Researcher: The target is a non-canonical purine NTP pyrophosphatase from Bacillota.

Target sequence: MEIIYATSNAVKFEIATTVLRETNMTLKQSNIDVPEIQSMKVEDIARFSSIWARDKLGSSVIVTDVGLYINALNGFPGPFVKFANYWLTAEDVIKLLEDKEDRTVYIKECLAFCEIDSEPLIFQKQIKGTITKEIRSENGSLMDKLVIPENDSLLLDIPSNEFISFWVKHSAFNPFKEWIQTGKTFDKC

Starting binder: LSEAQKKFYRKVILRAAKKYIERVAAGELDDDDDDVDDGGFSYKMFRKAVIESYDEVAREEYG

Predicted structure:
Amino acid sequence: MEIIYATSNAVKFEIATTVLRETNMTLKQSNIDVPEIQSMKVEDIARFSSIWARDKLGSSVIVTDVGLYINALNGFPGPFVKFANYWLTAEDVIKLLEDKEDRTVYIKECLAFCEIDSEPLIFQKQIKGTITKEIRSENGSLMDKLVIPENDSLLLDIPSNEFISFWVKHSAFNPFKEWIQTGKTFDKC
Amino acid sequence: LSEAQKKFYRKVILRAAKKYIERVAAGELDDDDDDVDDGGFSYKMFRKAVIESYDEVAREEYG
Repeated sequence: MEIIYATSNAVKFEIATTVLRETNMTLKQSNIDVPEIQSMKVEDIARFSSIWARDKLGSSVIVTDVGLYINALNGFPGPFVKFANYWLTAEDVIKLLEDKEDRTVYIKECLAFCEIDSEPLIFQKQIKGTITKEIRSENGSLMDKLVIPENDSLLLDIPSNEFISFWVKHSAFNPFKEWIQTGKTFDKC
Repeated sequence: LSEAQKKFYRKVILRAAKKYIERVAAGELDDDDDDVDDGGFSYKMFRKAVIESYDEVAREEYG
């Protein structure tokens, strides 16, 4: 069965195809420019984006979206992690935390699978971690520079030969794969 | 965007983040705010802080 993954990110596409290896699913990448809707929950963003992309492409699609939730900052930036990465530095985020003791953070990924005549199905995965106390590099996204996943190294420091396997482990494509492999007992909306 | 525009919007977003964090910590949440997600992030509160911060920074820059 063929599904379009609407993403311009080749690394995300490689992770997704790696997770789905040895299944009957075939992913095709589409670099279609999916409109960003006004800020809502990550799930709502993925849901609306999947419906739009399905209608535009005339095919079953997957979209994914990510949020970064820093406990001591009351969930900031949440689903706006892309905008925060554009406007703020990692040093700005550490400064916001200077008087806070709780450094807990969550990275939440939401996958929306939208078939032609159905409402989207939603699959989620998250990583719990901590925000680092020191910035070690000018390179990388806010998440790469700031997040130390539980029982792991700073994201930026993950060796290149372990990068794909790390993200394969934490991908929202895993619960999607499990749903497919257990016979899809849930009704498609 | 130009360097000047990036510096302007950085001031806005950083100020907005500070307002948001302080207001939520102070218990100033809107009880009707249905868009608080599982991570505790309030879109309405943050958007309000952005609008206020934009106006303040613009006034400071242009009088």

Modeller: All structures and binding outcomes here are computed predictions, with no experimental support.

Researcher: The first round is Y20L/A25F, in the binder's first helix. Tyr20 hydrogen-bonds to the backbone of target Asn74 and lies against target Phe76, while Ala25 grazes Asn74.

Modeller: Predicted binding is far weaker, so the starting design remains the baseline. No reliable bound arrangement emerges. Losing the ring at 20 or adding bulk at 25 could be responsible.

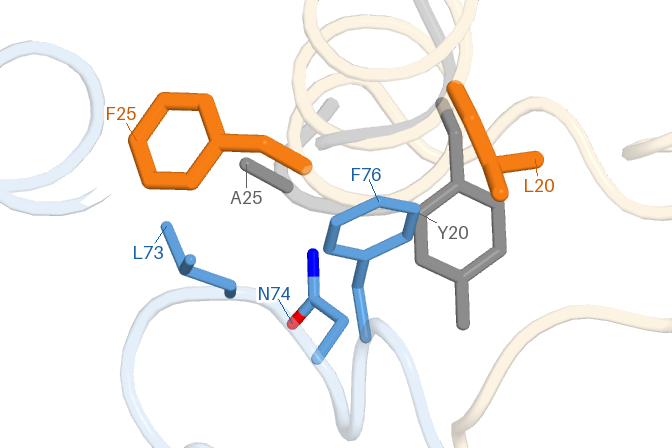
Y20L/A25F near target Leu73, Asn74 and Phe76, with old side chains gray, new ones orange and target residues blue. Only one of the repeated predictions is pictured each time, with dashes for its possible hydrogen bonds; the description keeps to bonds found in a majority of the models.

Researcher: What about Q5R/G39Y? In the first helix, Gln5 brushes target Trp87; loop residue Gly39 scarcely reaches target Tyr69, Gly75 and Lys108.

Modeller: Predicted affinity rises, and this becomes the baseline. Tyr39 rests against target Tyr69, Tyr106 and Lys108 and hydrogen-bonds to Gln126, though binder Asp37 loses contacts. Arg5 stays peripheral, so the ring covering this patch probably helps, but neither mutation is tested alone.

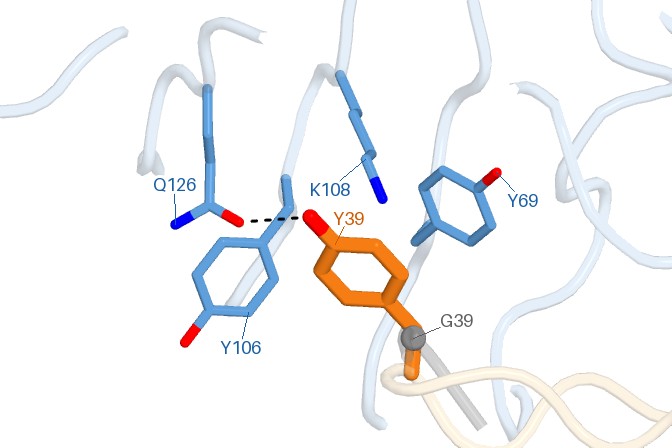
G39Y beside target Tyr69, Tyr106, Lys108 and Gln126.

Researcher: And L1F/Y9F/D35E? Terminal Leu1 touches target Tyr86 and Trp87, first-helix Tyr9 also meets Trp87, and loop Asp35 meets target Met40.

Modeller: Predicted affinity is essentially unchanged, and the baseline stays. Each replacement keeps the same partners, suggesting that Tyr9's hydroxyl adds little.

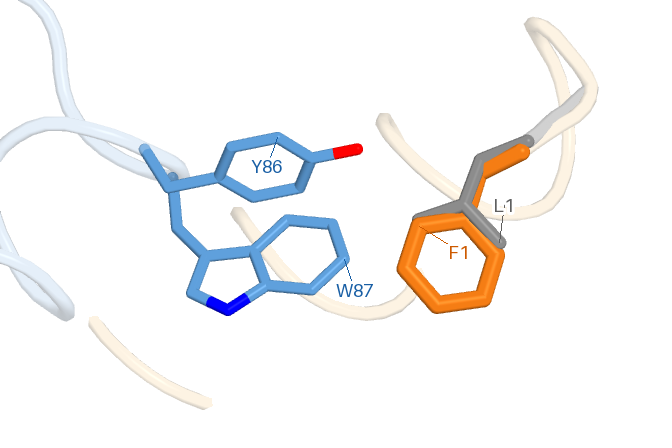
L1F beside target Tyr86 and Trp87.

Researcher: How does L14W/A17V/Y43W fare? First-helix Leu14 and Ala17 touch target Asp92 and Phe76, respectively. Second-helix Tyr43 contacts target Gln38, Ser39, Met40 and Phe80.

Modeller: It scores below the baseline. Trp14 and Val17 both reach target Leu96, but Trp43 loses Met40, and binder Lys18 and Tyr20 lose Leu96 and Phe76, respectively. The added bulk may displace useful neighbours.

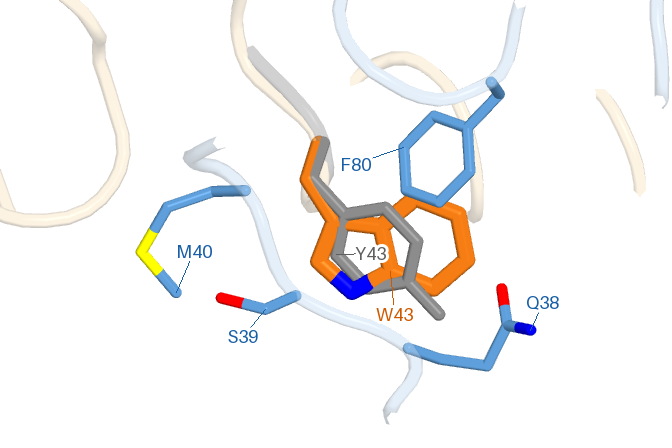
Y43W with target Gln38, Ser39, Met40 and Phe80.

Researcher: Next is Y9H/I13V/F41T. Tyr9 touches target Trp87, and first-helix Ile13 meets target Phe83, Trp87 and Leu88. Loop Phe41 lies along the target's Gly75 to Phe80 stretch.

Modeller: Predicted affinity falls. His9 retains Trp87, but Val13 loses Phe83 and Thr41 reaches only Gly75. The smaller side chains probably leave hydrophobic surface uncovered.

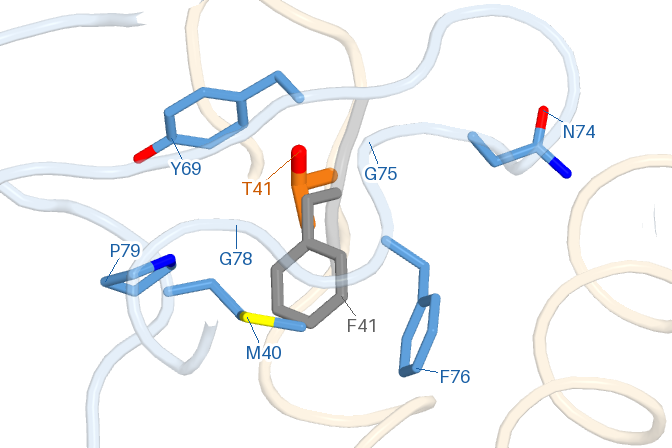
F41T near target Gly75, Phe76, Gly78 and Pro79.

Researcher: What happens with R10K/D37Q? First-helix Arg10 forms a salt bridge with target Asp92; loop Asp37 skims target Met40, Lys41 and Tyr69.

Modeller: Predicted affinity decreases sharply. Lys10 preserves the bridge, Gln37 has no lasting contact, and binder Tyr39 loses target Tyr69 and Tyr106. A rearranged loop might explain why keeping the charge pair is insufficient.

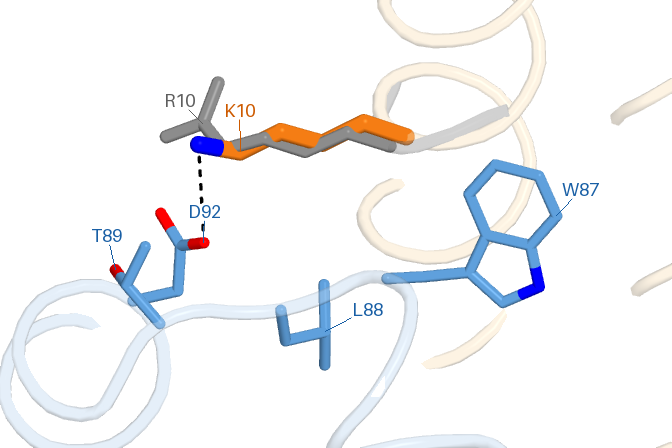
R10K near target Trp87, Leu88 and Asp92.

Researcher: And Y9M/A17W/I21W, all in the first helix? Tyr9 meets target Trp87, and Ala17 target Phe76. Ile21 touches target Leu73, its backbone hydrogen-bonding to target Asn74.

Modeller: This scores far below the baseline, with no dependable placement of the binder. Two tryptophans may be too large for this closely fitting helix face.

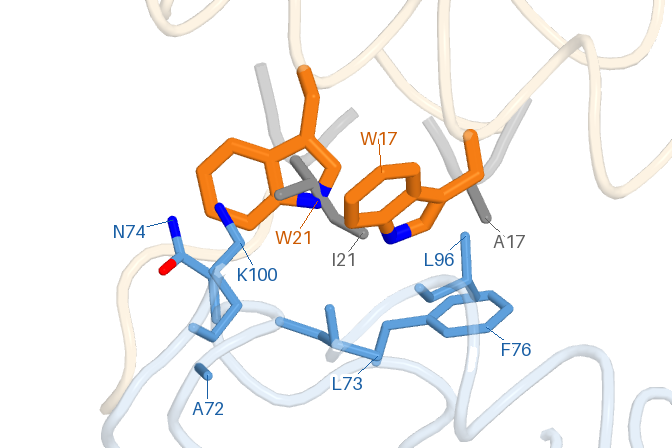
A17W/I21W near target Leu73, Asn74, Phe76 and Leu96.

Researcher: Y39F/F41L changes both loop aromatics. Tyr39 contacts target Tyr69, Tyr106, Lys108 and Gln126, while Phe41 spans target Gly75 to Phe80.

Modeller: Predicted binding is much weaker. Phe39 loses Lys108 and, lacking a hydroxyl, the Gln126 hydrogen bond. Leu41 gains target Met40 but gives up Pro77 through Phe80. Either mutation could account for the drop.

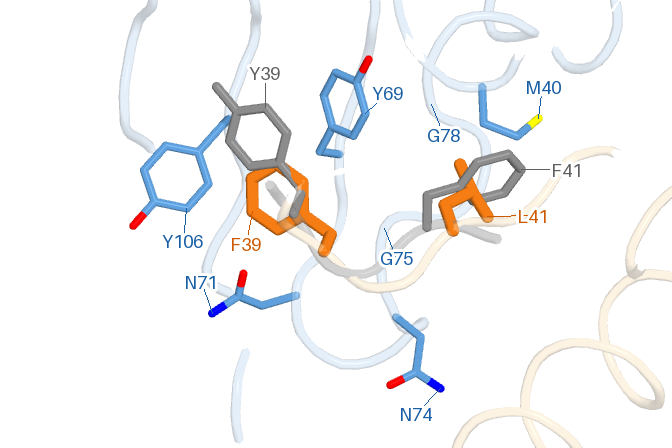
Y39F/F41L with target Met40, Tyr69, Gly75 and Tyr106.

Researcher: What about D34F/D35E? In the binder's loop, Asp34 grazes target Met40 and Asp35 rests against it.

Modeller: It scores about level with the baseline, which is retained. Glu35 keeps Met40, and Phe34 finds no steady partner, so its ring apparently adds little.

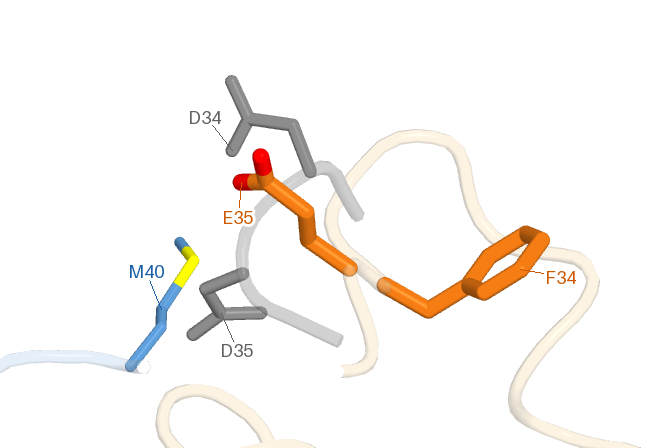
D34F/D35E beside target Met40.

Researcher: Then K6L/Y39W? First-helix Lys6 touches target Trp87; Tyr39 sits on the target's Tyr69 patch and hydrogen-bonds to Gln126.

Modeller: Predicted affinity is far lower. Leu6 meets target Tyr86 and Trp87, while Trp39 covers the same patch without the Gln126 bond. That missing bond or the lost lysine charge may matter, even though binder Asp37 regains contacts.

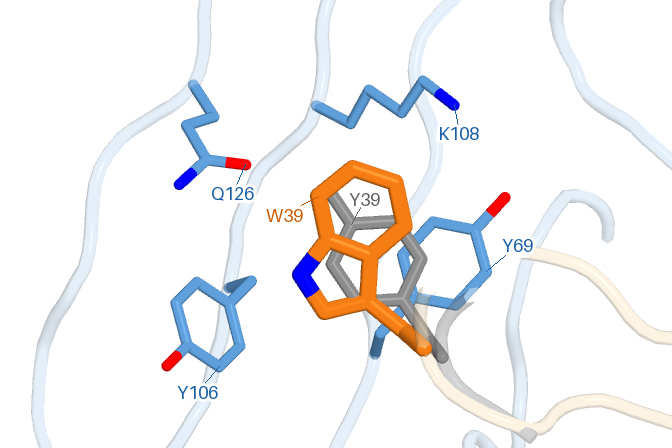
Y39W with target Tyr69, Tyr106, Lys108 and Gln126.

Researcher: How about I13M/Y39I? Ile13 contacts target Phe83, Trp87 and Leu88, and Tyr39 has the same patch and hydrogen bond.

Modeller: Predicted binding is weaker. Met13 loses Phe83, and Ile39 keeps the patch but cannot bond to Gln126. A new salt bridge from binder Asp38 to target Lys108 seemingly fails to compensate.

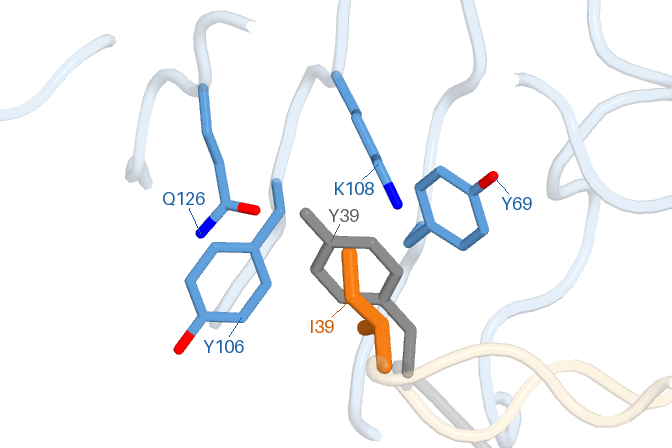
Y39I with target Tyr69, Tyr106, Lys108 and Gln126.

Researcher: Next comes L14N/V36I/F41L. Leu14 touches target Asp92, loop Val36 brushes target Met40, and Phe41 covers target Gly75 to Phe80.

Modeller: Predicted affinity falls steeply. Asn14 hydrogen-bonds to Asp92, Ile36 stays marginal, and Leu41 makes a backbone hydrogen bond with target Asn74. Leucine again loses Pro77 through Phe80, suggesting that these polar contacts cannot replace the ring's coverage.

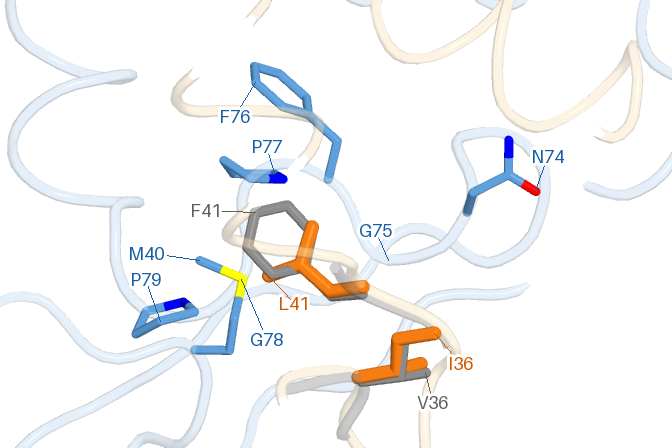
V36I/F41L near target Met40, Asn74, Gly75 and Phe76.

Researcher: And K6E/L14A/D35S? Lys6, Leu14 and Asp35 touch target Trp87, Asp92 and Met40, respectively.

Modeller: It scores far below the baseline, and its position on the target is uncertain. Trimming Leu14 or reversing the charge at 6 may hurt, but there are no trustworthy contacts to judge by.

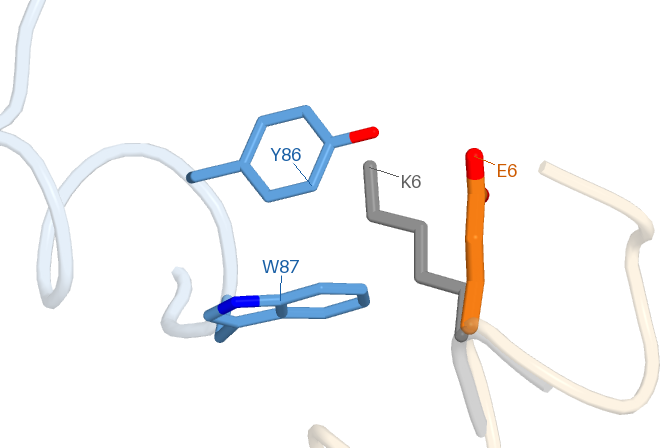
K6E beside target Tyr86 and Trp87.

Researcher: What of L14E/F41E? Leu14 lies against target Asp92, and Phe41 along target Gly75 to Phe80.

Modeller: Predicted binding is much weaker, with no convincing complex. Glu14 may repel Asp92, and Glu41 would put a charge against a largely nonpolar loop.

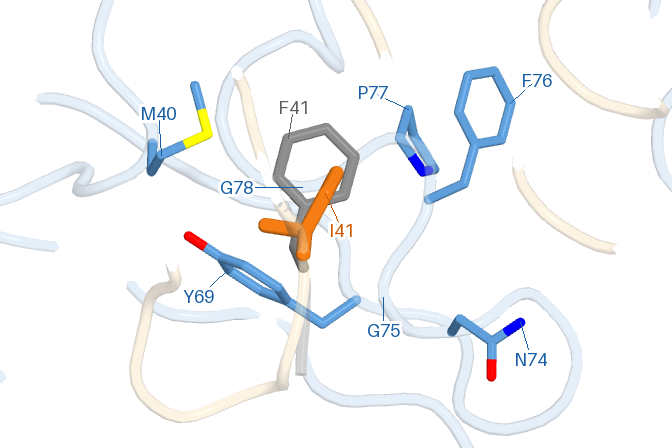
F41I near target Gly75, Phe76, Pro77 and Gly78.

Researcher: I took that round out of turn: D34N/F41I comes before it, from the same baseline. There Asp34 grazes target Met40, and Phe41 covers that same target loop.

Modeller: Predicted affinity is far lower there too. Asn34 only brushes target Lys41, and Ile41 retains just Gly75. Together with L14E/F41E, this suggests that neither a branched hydrophobic side chain nor an acid replaces the flat ring.

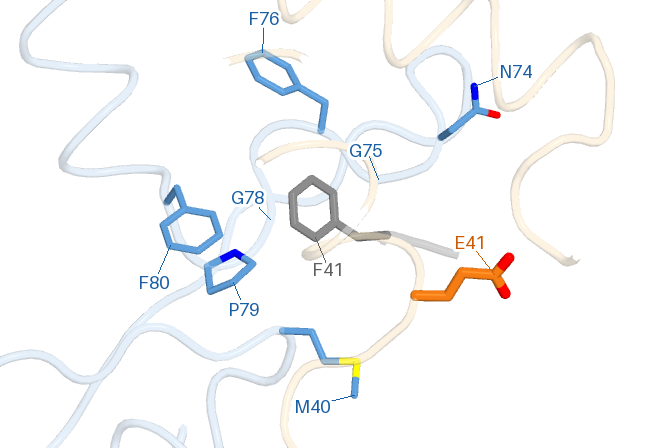
F41E laid onto the earlier design's pose, near target Gly75, Phe76, Pro79 and Phe80.

Researcher: How does I13F/D38E/Y43A fare? Ile13 meets target Phe83, Trp87 and Leu88, loop Asp38 lacks a steady partner, and Tyr43 touches target Gln38, Ser39, Met40 and Phe80.

Modeller: Predicted affinity increases, giving a new baseline. Phe13 keeps the same partners, Glu38 forms a salt bridge with target Lys108, and Ala43 retains Phe80. Aromatic packing and glutamate's longer reach plausibly help, though their contributions cannot be separated.

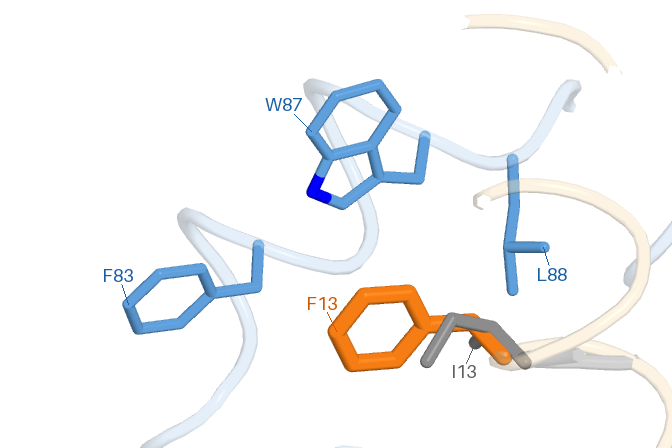
I13F beside target Phe83, Trp87 and Leu88.

Researcher: What about I21L/D34P? Ile21 touches target Leu73 and bonds through its backbone to Asn74; Asp34 now grazes target Lys41.

Modeller: Predicted binding is stronger, and both mutations join the baseline. Leu21 keeps Leu73 but loses the backbone bond, while binder Tyr20 and Gly40 gain hydrogen bonds to Asn74. Pro34's backbone bonds to Lys41. Proline may steady the loop, and leucine may let the helix settle differently.

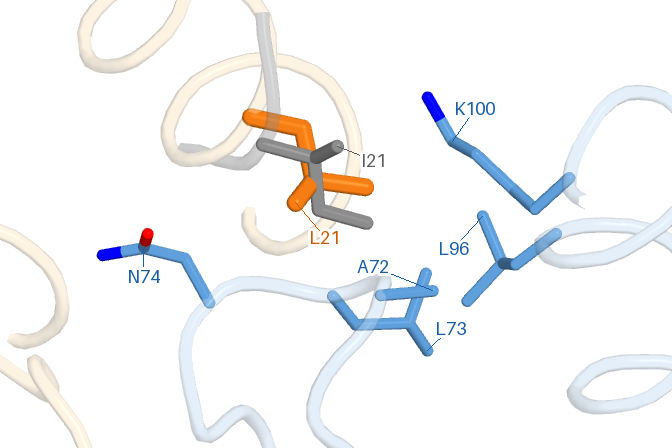
I21L near target Leu73, Asn74 and Leu96.

Researcher: And K6H/Y20F? Lys6 now only brushes target Trp87. Tyr20 touches target Phe76 and hydrogen-bonds to Asn74's backbone and side chain.

Modeller: Predicted affinity hardly moves, so the baseline stands. His6 rests against Trp87, and Phe20 touches Asn74 but loses the hydrogen bonds and Phe76. The hydroxyl may be dispensable, or His6 may offset its loss.

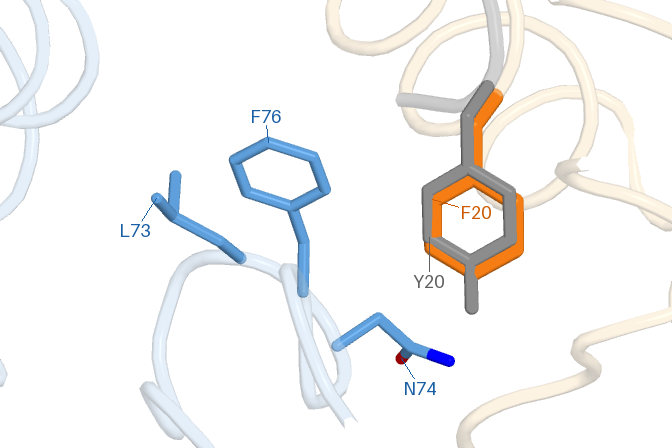
Y20F near target Leu73, Asn74 and Phe76.

Researcher: Which design is best overall?

Modeller: The one carrying Q5R/I13F/I21L/D34P/D38E/G39Y/Y43A, whose predicted binding is far stronger than the starting binder's.

Final sequence: LSEARKKFYRKVFLRAAKKYLERVAAGELDDDDPDVDEYGFSAKMFRKAVIESYDEVAREEYG

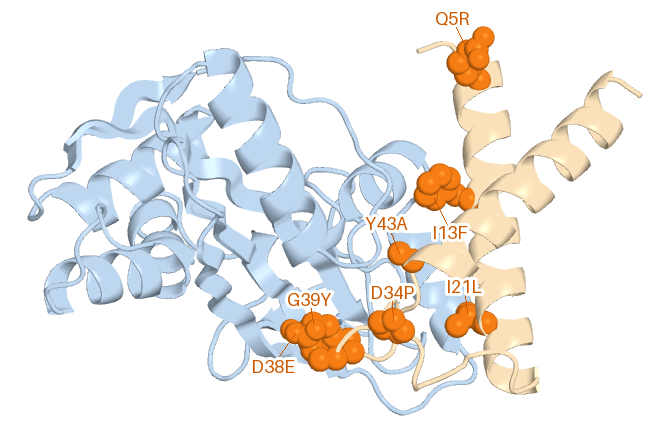
The final complex, with the target pale blue, the binder pale orange and side chains that differ from the start as orange spheres.

Researcher: What does this target want from a binder?

Modeller: The predictions favor two aromatic loop residues: Phe41 along target Gly75 to Phe80, and Tyr39 against target Tyr69, Tyr106 and Lys108, bonding to Gln126. Nearby, Glu38 pairs with Lys108, and Pro34's backbone bonds to target Lys41.

On the first helix, they favor Phe13 against target Phe83, Trp87 and Leu88, Arg10 and Leu14 by target Asp92, a ring at 20 beside target Asn74, and Leu21 against target Leu73. Alanine suffices at 17 and 43.

Although the mutations come in groups, the predictions argue against replacing either loop ring, adding bulk at 17, or putting acids at 14 and 41.